The surface covered by the binder, an antibody Fv, is a patch of helices and connecting loops on a helix-turn-helix domain-containing protein from Arcobacteraceae. It offers hydrophobic side chains, charges of both signs and stretches of exposed backbone.

Target sequence: MNEQLIDKYLSDINELGFEKTLTLDSHDVAKIFRVETRTIVNWAKENIGPKCKKIGKSYLYTKRDVAQFLAQN

Starting Fv: VH: QVQLVQSGAEVKKPGSSVKVSCKASGGTSSLKGLHWVRQAPGQGLEYLGYIDFVFLRSNYNEKFKGRVTITADKSTSTAYMELSSLRSEDTAVYYCARLNLLGRDDSNEYWGQGTMVTVSS VL: DVVMTQSPLSLPVTLGQPASISCRSSQSLEYSNGINDLYWFQQRPGQSPRRLIYKASNRSSGVPDRFSGSGSGTDFTLKISRVEAEDVGVYYCMQDYHVLLTFGQGTKLEIK

Predicted complex (target, then binder):
Amino acid sequence: MNEQLIDKYLSDINELGFEKTLTLDSHDVAKIFRVETRTIVNWAKENIGPKCKKIGKSYLYTKRDVAQFLAQN
Amino acid sequence: QVQLVQSGAEVKKPGSSVKVSCKASGGTSSLKGLHWVRQAPGQGLEYLGYIDFVFLRSNYNEKFKGRVTITADKSTSTAYMELSSLRSEDTAVYYCARLNLLGRDDSNEYWGQGTMVTVSS
Amino acid sequence: DVVMTQSPLSLPVTLGQPASISCRSSQSLEYSNGINDLYWFQQRPGQSPRRLIYKASNRSSGVPDRFSGSGSGTDFTLKISRVEAEDVGVYYCMQDYHVLLTFGQGTKLEIK
């Protein structure tokens, strides 16, 4: 995985208005991918898409894990 | 500093196609939420679709039923909107823009200057 | 599609008086985290549109504080506390809750 590409996507995510956001939820990720939130939730349930953690009923993502997923595709 | 610079005005005949360009300069932030909106004379704003330069995904307003194609050339930081089978009601100013905040923080919006497309016989 | 309905469509106002524009969506625009994906734009005569309000109630940079947005779910309001001559134009609400963005019909504000 190219670290420079991950850092580029991290910068892209911050420029989308997430610079001050530490942890992304499924709605945030849906906005980044321009898909409906249900699509992101379904990806999480199927263990596809960016790495996430389920806490309660919510799926939580780091910006780096989202950037890493972007860098793989 | 991001600017969106659009191609010049066009006069077209019914049944032909038009392709409007939108070049982003000064940075990459406009590439992540570039939208196309039109406005017929004296009318409101109408959404055409979206292109994401990061993923090169497009979403179209189904109203246009396959007449609209939105593409991008990442190497030139240029998006294109092509509208085919032109009709007189397609006469409008066409804008490219970053219309919304995707994240939770404030971010700058950017609009192109608009491209007048006139469809007349 | 999410239908956005504005009221009134024409709004003549005396200088210095308040103005209020309503926007109703056919579906809730509120996420479970409390964010409402509703925006207000201003279009002055002969100009490109300009964002005034993002996420229902936040003023964009450079927007005077006489503009305020409020509401949640399906009902939203843009208020101008004291209308100035430069406020003439058309105001649009827009939703970004769904992938396909939709605008209200517009409200034309005029000085009477």

All structures and binding changes described here are computed predictions, not laboratory measurements. Binder residues carry the prefix HC (heavy chain) or LC (light chain), target residues carry none, and numbering runs sequentially along each chain. Each design is made from, and compared with, the best one so far, called the template.

## Design 1: HC R104G

HC Arg104, in CDR-H3, forms salt bridges with Asp25 and Asp28 and a backbone hydrogen bond with Gly17. HC R104G is expected to weaken binding. The glycine makes no lasting contact, the pose shifts, and its neighbours lose their backbone bonds to Leu16 and Gly17, while HC Lys32 loses its salt bridge to Asp12. The arginine probably anchors the whole loop.

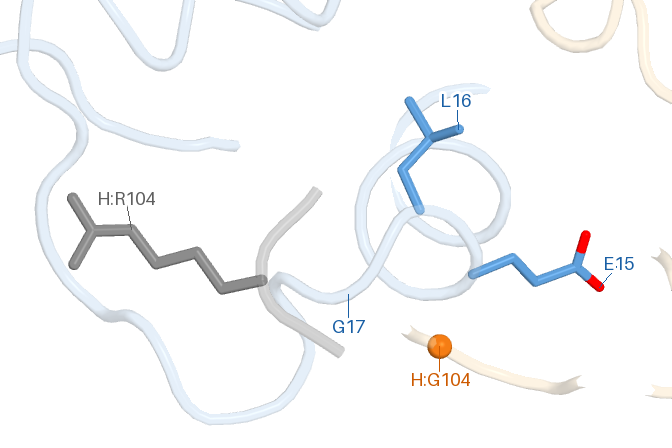
HC R104G near Glu15, Leu16 and Gly17, with the old binder laid onto the new pose, the old side chain gray, the new one orange and target residues blue. In every panel, a dashed line is a polar contact in that particular model; the discussion ignores those that don't recur across predictions.

## Design 2: HC L99D, LC S32D, LC N33H

In CDR-L1, LC Ser32 hydrogen-bonds to His27 and LC Asn33 to Asp25, whereas HC Leu99 has no stable target contact. With HC L99D, LC S32D and LC N33H, predicted binding weakens sharply. No reliable complex emerges, so the loss cannot be traced to one replacement.

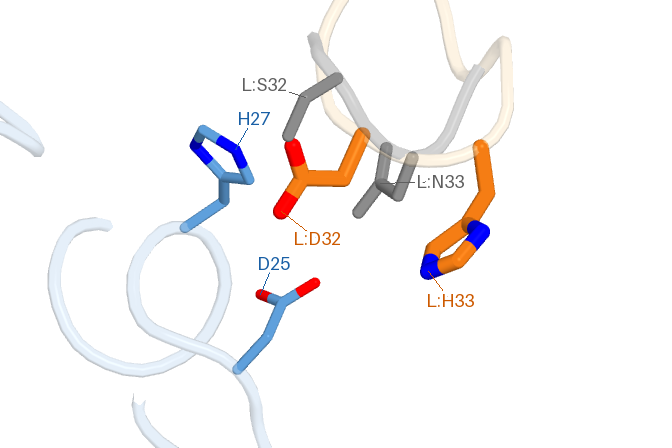
LC S32D and LC N33H, laid onto the template's pose beside Asp25 and His27.

## Design 3: HC F55L, L99D, D105Y

HC L99D now accompanies HC F55L and D105Y. HC Phe55 rests against Phe33 and Leu70, and HC Asp105 hydrogen-bonds to the backbone of Gly17, Glu19 and Lys20. Versus the template, this design is predicted to bind far worse. Its placement on the target is uncertain. An acid at HC 99, shared with Design 2, may disturb the base of CDR-H3, but neither design isolates it.

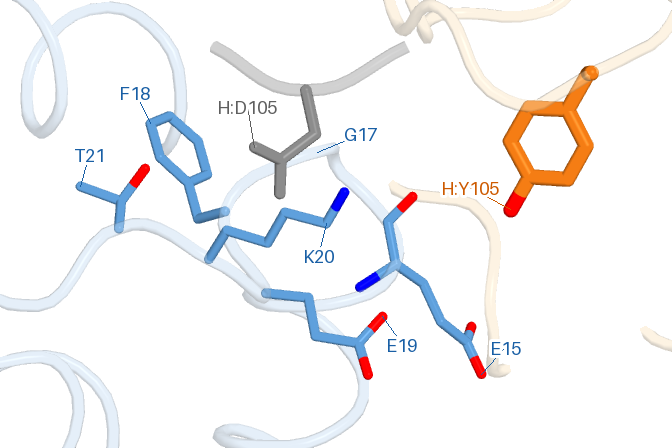
HC D105Y, superposed on the template's pose near the loop from Gly17 to Thr21.

## Design 4: HC N59E, R98Y, G103N

HC Asn59 grazes Arg34, HC Arg98 grazes Glu15, and HC Gly103 pairs its backbone with that of Leu16. Together, HC N59E, R98Y and G103N are expected to weaken binding greatly. No dependable pose results. The close backbone approach may require glycine, although the other replacements could equally be responsible.

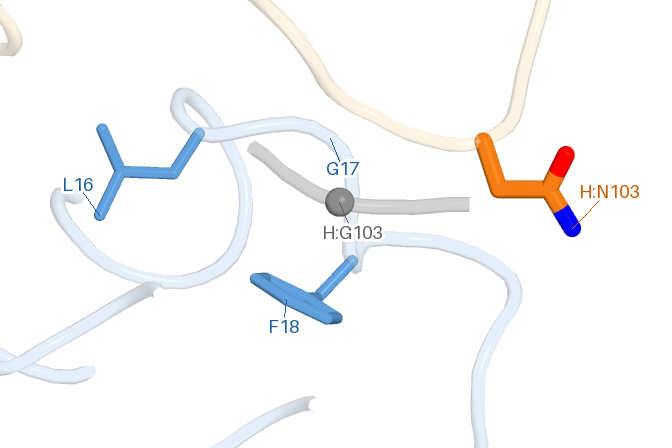
HC G103N, overlaid on the template's pose with Leu16, Gly17 and Phe18.

## Design 5: LC D37W

LC Asp37 forms a salt bridge with Lys31. With LC D37W, modelled binding weakens. The tryptophan lies against Leu16 and Lys31, and the Fv adopts a different pose. A bulky, neutral ring seems a poor exchange for a carboxylate that complements the lysine's charge.

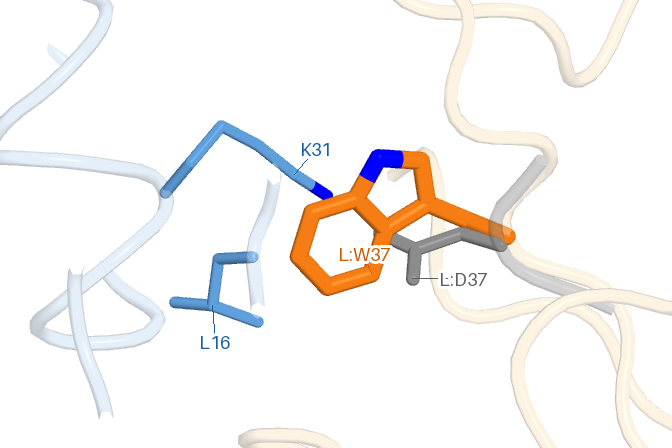
LC D37W with Leu16 and Lys31, the old binder laid onto the new pose.

## Design 6: HC L102F, G103L, R104D

HC Leu102 contacts Leu16, Lys31 and Arg34, HC Gly103 bonds to Leu16, and HC Arg104 engages Gly17, Asp25 and Asp28. Versus the template, the design with HC L102F, G103L and R104D is computed to bind much worse. It cannot be placed with confidence. Repulsion between HC Asp104 and the target's aspartates is plausible, but cannot be separated from the added bulk next door.

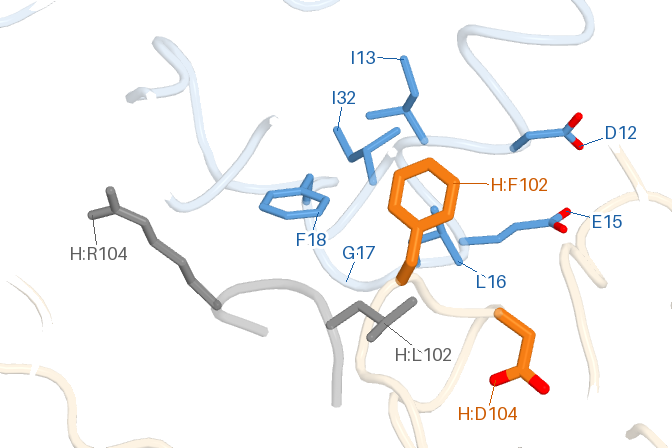
HC L102F and R104D, laid onto the template's pose near Leu16, Gly17, Phe18 and Ile32.

## Design 7: HC D52Q, HC L101G, LC S32D

Neither HC Asp52 nor HC Leu101 touches the target consistently, while LC Ser32 hydrogen-bonds to His27. HC D52Q, HC L101G and LC S32D are expected to improve binding, and all three enter the template. HC Gln52 hydrogen-bonds to the Ile32 backbone, HC Gly101 has no steady partner, LC Asp32 only brushes His27, and LC Val99 gains contact with Glu36. Unlike aspartate, glutamine can donate a hydrogen bond to a backbone carbonyl, which may help, but the gain belongs to the set.

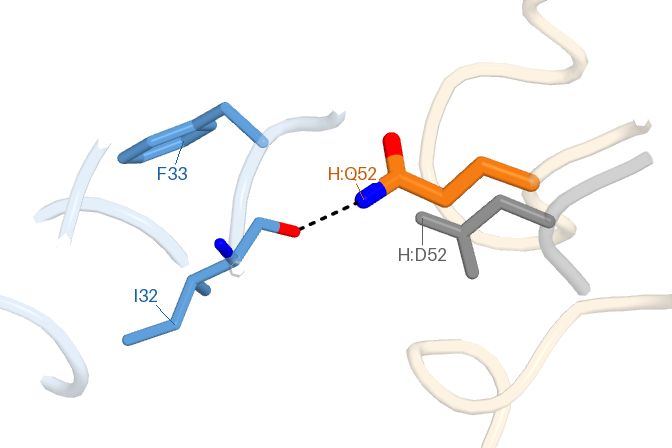
HC D52Q beside Ile32 and Phe33.

## Design 8: HC R104W

In the new template, HC Arg104 touches Thr21 as well as bonding to Gly17, Asp25 and Asp28. With HC R104W, predicted binding weakens severely. Tryptophan keeps the Gly17 bond and lies against Phe18, Thr21 and Asp28, but both salt bridges disappear, as does the bond from LC Asn33 to Asp25. Since glycine and tryptophan both fall short, this acidic site appears to need positive charge more than bulk.

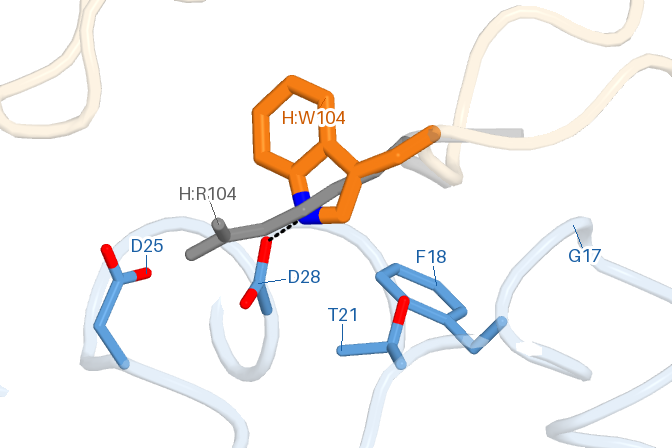
HC R104W among Gly17, Phe18, Thr21, Asp25 and Asp28.

## Design 9: HC D105Y, HC S107P, LC D37E

HC Asp105 bonds to the backbone of Gly17 and Lys20, HC Ser107 skims Glu15 to Gly17, and LC Asp37 pairs with Lys31. Versus the template, the design with HC D105Y, HC S107P and LC D37E is predicted to bind about equally well, and is not retained. HC Tyr105 keeps only the Gly17 bond, and HC Pro107 has no stable contact. LC Glu37 preserves the salt bridge and adds a hydrogen bond to His27, so gains and losses may cancel.

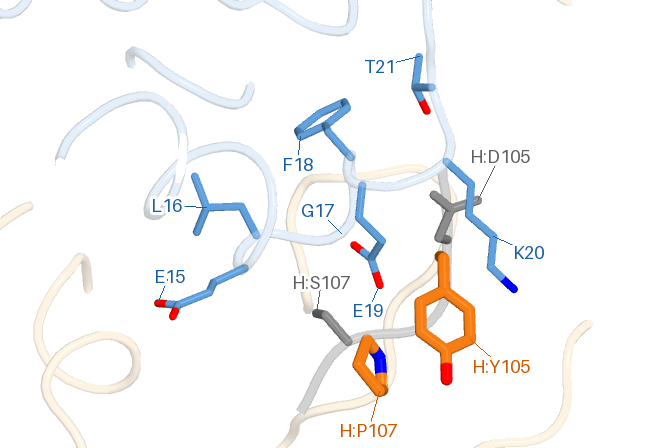
HC D105Y and S107P along the stretch from Glu15 to Thr21.

## Design 10: LC Y31L

LC Tyr31 rests on His27 and hydrogen-bonds to Lys31. LC Y31L is expected to weaken binding. Leucine still touches His27 but lacks a hydroxyl to offer Lys31. Although LC Asp37 gains a bond to His27, LC Asn33 loses its bond to Asp25 and LC Asp96 its salt bridge to Arg34. The larger tyrosine may help position the surrounding light-chain loops.

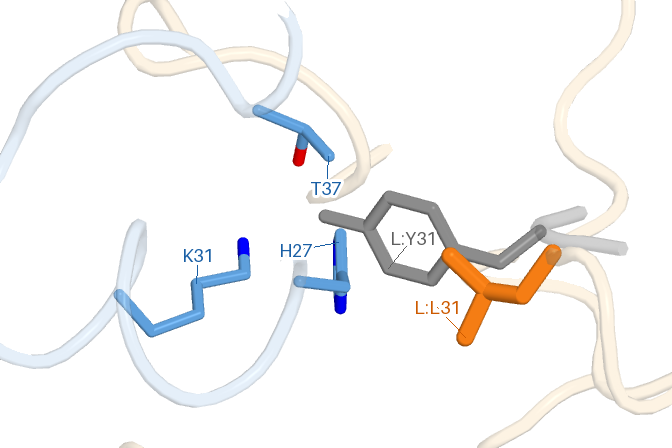
LC Y31L with His27, Lys31 and Thr37.

## Design 11: HC K32P

HC Lys32, in CDR-H1, lies against Glu15 and Leu16 and forms a salt bridge with the former. With HC K32P, computed binding improves, and proline joins the template. It touches only Leu16, and HC Gln52 loses its bond to Ile32, so the contacts do not explain the gain. Proline restricts the backbone and may hold the loop in a favourable shape.

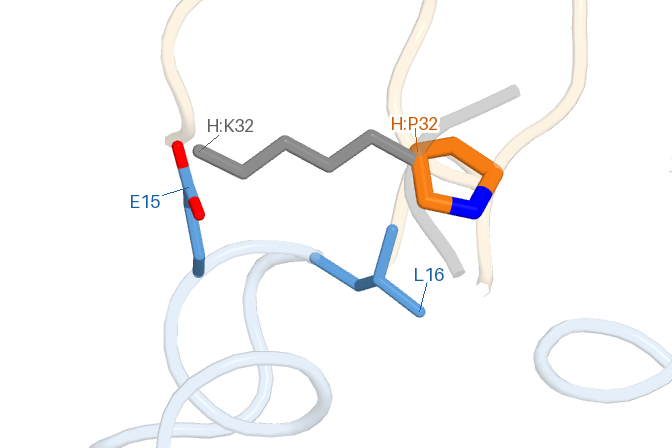
HC K32P next to Glu15 and Leu16.

## Design 12: HC P32Y, Q52D, S107G

HC Pro32 sits on Leu16, HC Gln52 lightly touches Phe33 and Arg34, and HC Ser107 skims Glu15 to Gly17. Versus the template, the design with HC P32Y, Q52D and S107G is predicted to bind far worse. No well-defined pose remains. Removing a proline and adding a glycine could loosen two loops, but the individual effects are unresolved.

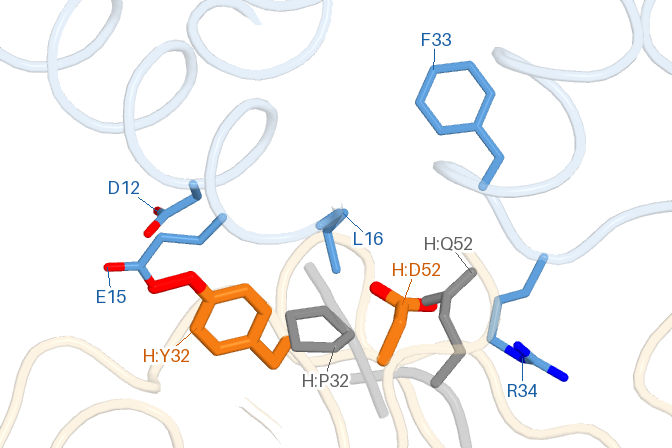
HC P32Y and Q52D with Asp12, Glu15, Leu16, Phe33 and Arg34.

## Design 13: HC D105Y

HC Asp105 hydrogen-bonds to the backbone of Gly17, Glu19 and Lys20. On its own, HC D105Y is expected to weaken binding. Tyrosine merely leans on Lys20, with none of those bonds. A small carboxylate probably suits the loop's backbone amides better, and the accompanying replacements may have masked this cost in Design 9.

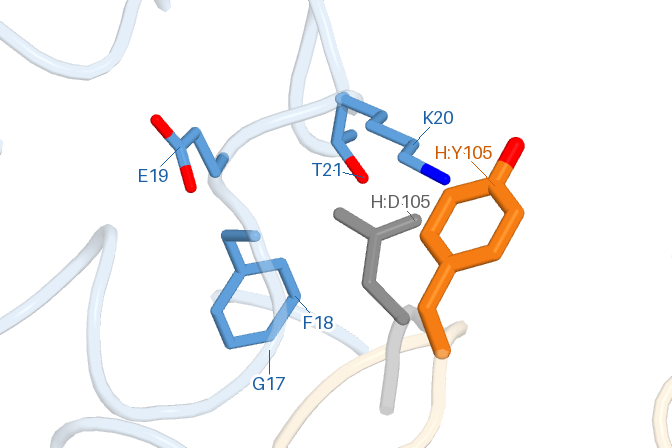
HC D105Y against the loop from Gly17 to Thr21.

## Design 14: HC G33A

HC Gly33 has no persistent contact with the target. With HC G33A, modelled binding improves, and the replacement is carried forward. The alanine meets Arg34, whose backbone gains a hydrogen bond from HC Arg57, and LC His98 also bonds to this residue. The added methyl group plausibly fills a small gap and settles the arginine between the two chains.

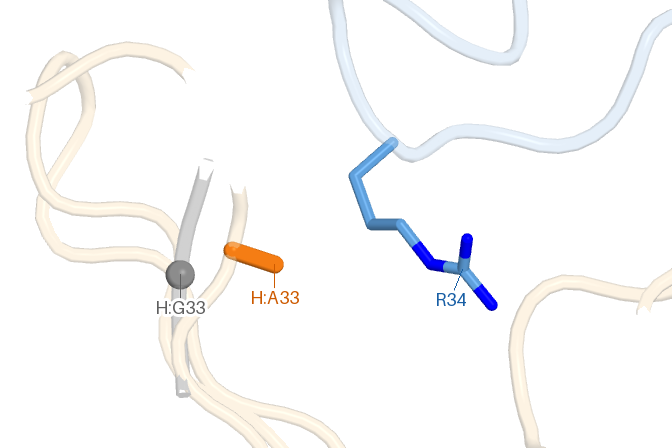
HC G33A beside Arg34.

## Design 15: LC D37E

LC Asp37 still forms its salt bridge with Lys31. Versus the template, LC D37E alone is predicted to bind better, and it is adopted. Glutamate retains the bridge and also packs against the lysine. Its extra methylene probably allows a closer fit while preserving the charge that tryptophan removed.

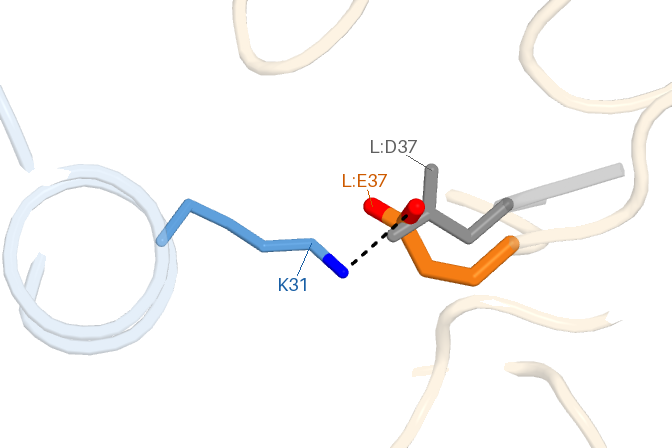
LC D37E beside Lys31.

## Design 16: LC Y31N

In this template, LC Tyr31 lies against His27. LC Y31N is expected to weaken binding. Asparagine maintains that contact and HC Val54 gains one with Tyr9, but LC Asp32 loses a hydrogen bond it has by now formed with His27. As with leucine, a smaller side chain seems to support neighbouring bonds less well.

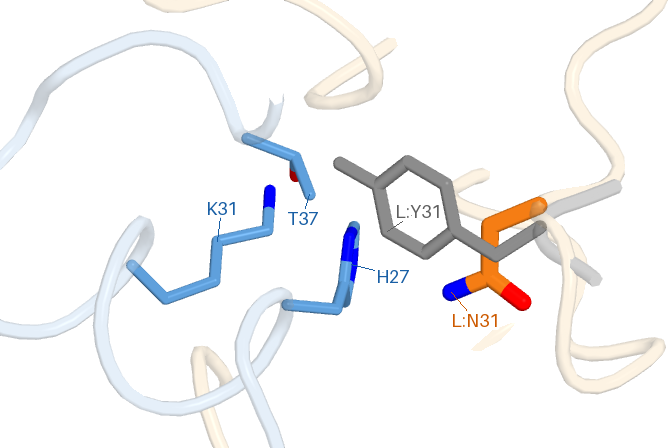
LC Y31N near His27, Lys31 and Thr37.

## Design 17: LC Y31R

Here arginine replaces LC Tyr31, which rests on His27. With LC Y31R, predicted binding holds roughly steady, and the template keeps its tyrosine. Arginine also contacts His27, although both it and LC Lys55 now lie near the like-charged Lys31. Its long side chain and flat guanidinium group may substitute for the ring well enough to offset the repulsion.

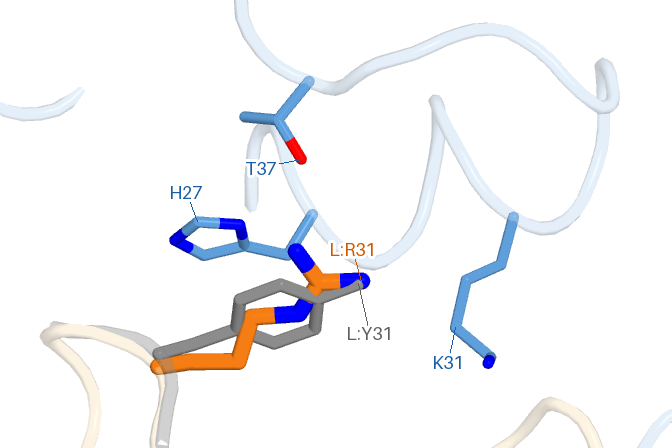
LC Y31R alongside His27, Lys31 and Thr37.

## What the target asks of a binder

The best design overall is Design 15, which carries HC K32P, G33A, D52Q and L101G with LC S32D and D37E. It is predicted to bind far better than the starting Fv, through a confidently modelled interface.

Final Fv: VH: QVQLVQSGAEVKKPGSSVKVSCKASGGTSSLPALHWVRQAPGQGLEYLGYIQFVFLRSNYNEKFKGRVTITADKSTSTAYMELSSLRSEDTAVYYCARLNGLGRDDSNEYWGQGTMVTVSS VL: DVVMTQSPLSLPVTLGQPASISCRSSQSLEYDNGINELYWFQQRPGQSPRRLIYKASNRSSGVPDRFSGSGSGTDFTLKISRVEAEDVGVYYCMQDYHVLLTFGQGTKLEIK

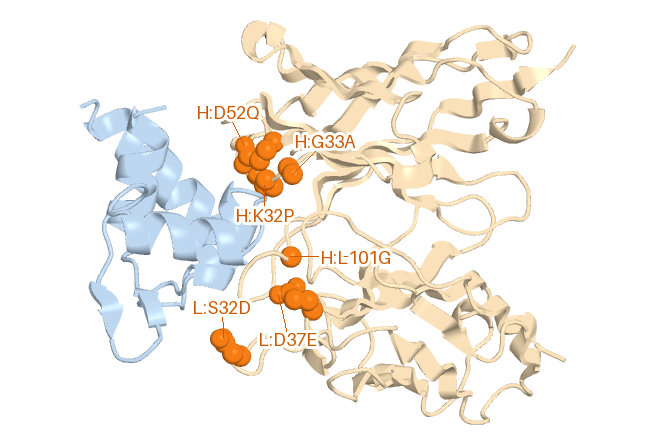
The final complex, with the target pale blue, the binder pale orange and side chains that differ from the start as orange spheres.

The predictions favour a CDR-H3 that pairs its backbone with Leu16 and Gly17, with arginine at HC 104 facing Asp25 and Asp28 and aspartate at HC 105 meeting the Lys20 backbone. Around Lys31 and His27, they favour an acid at LC 37, preferably glutamate, and a large, flat-ended side chain such as tyrosine or arginine at LC 31.

In CDR-H1, compact residues are preferred: proline at HC 32 against Leu16 and alanine at HC 33 against Arg34. HC Leu31 and HC Phe55 supply hydrophobic contacts, HC Gln52 bonds to the Ile32 backbone, and LC Asp96 bridges Lys31 and Arg34, although none of these is tested alone.

The predictions argue against exchanging the charges at HC 104, HC 105 or LC 37 for aromatic bulk, stripping HC 104 to glycine, or shrinking LC 31. Combinations that put aspartate at HC 99 or replace HC Gly103 also merit caution, though the responsible replacement in each remains unknown.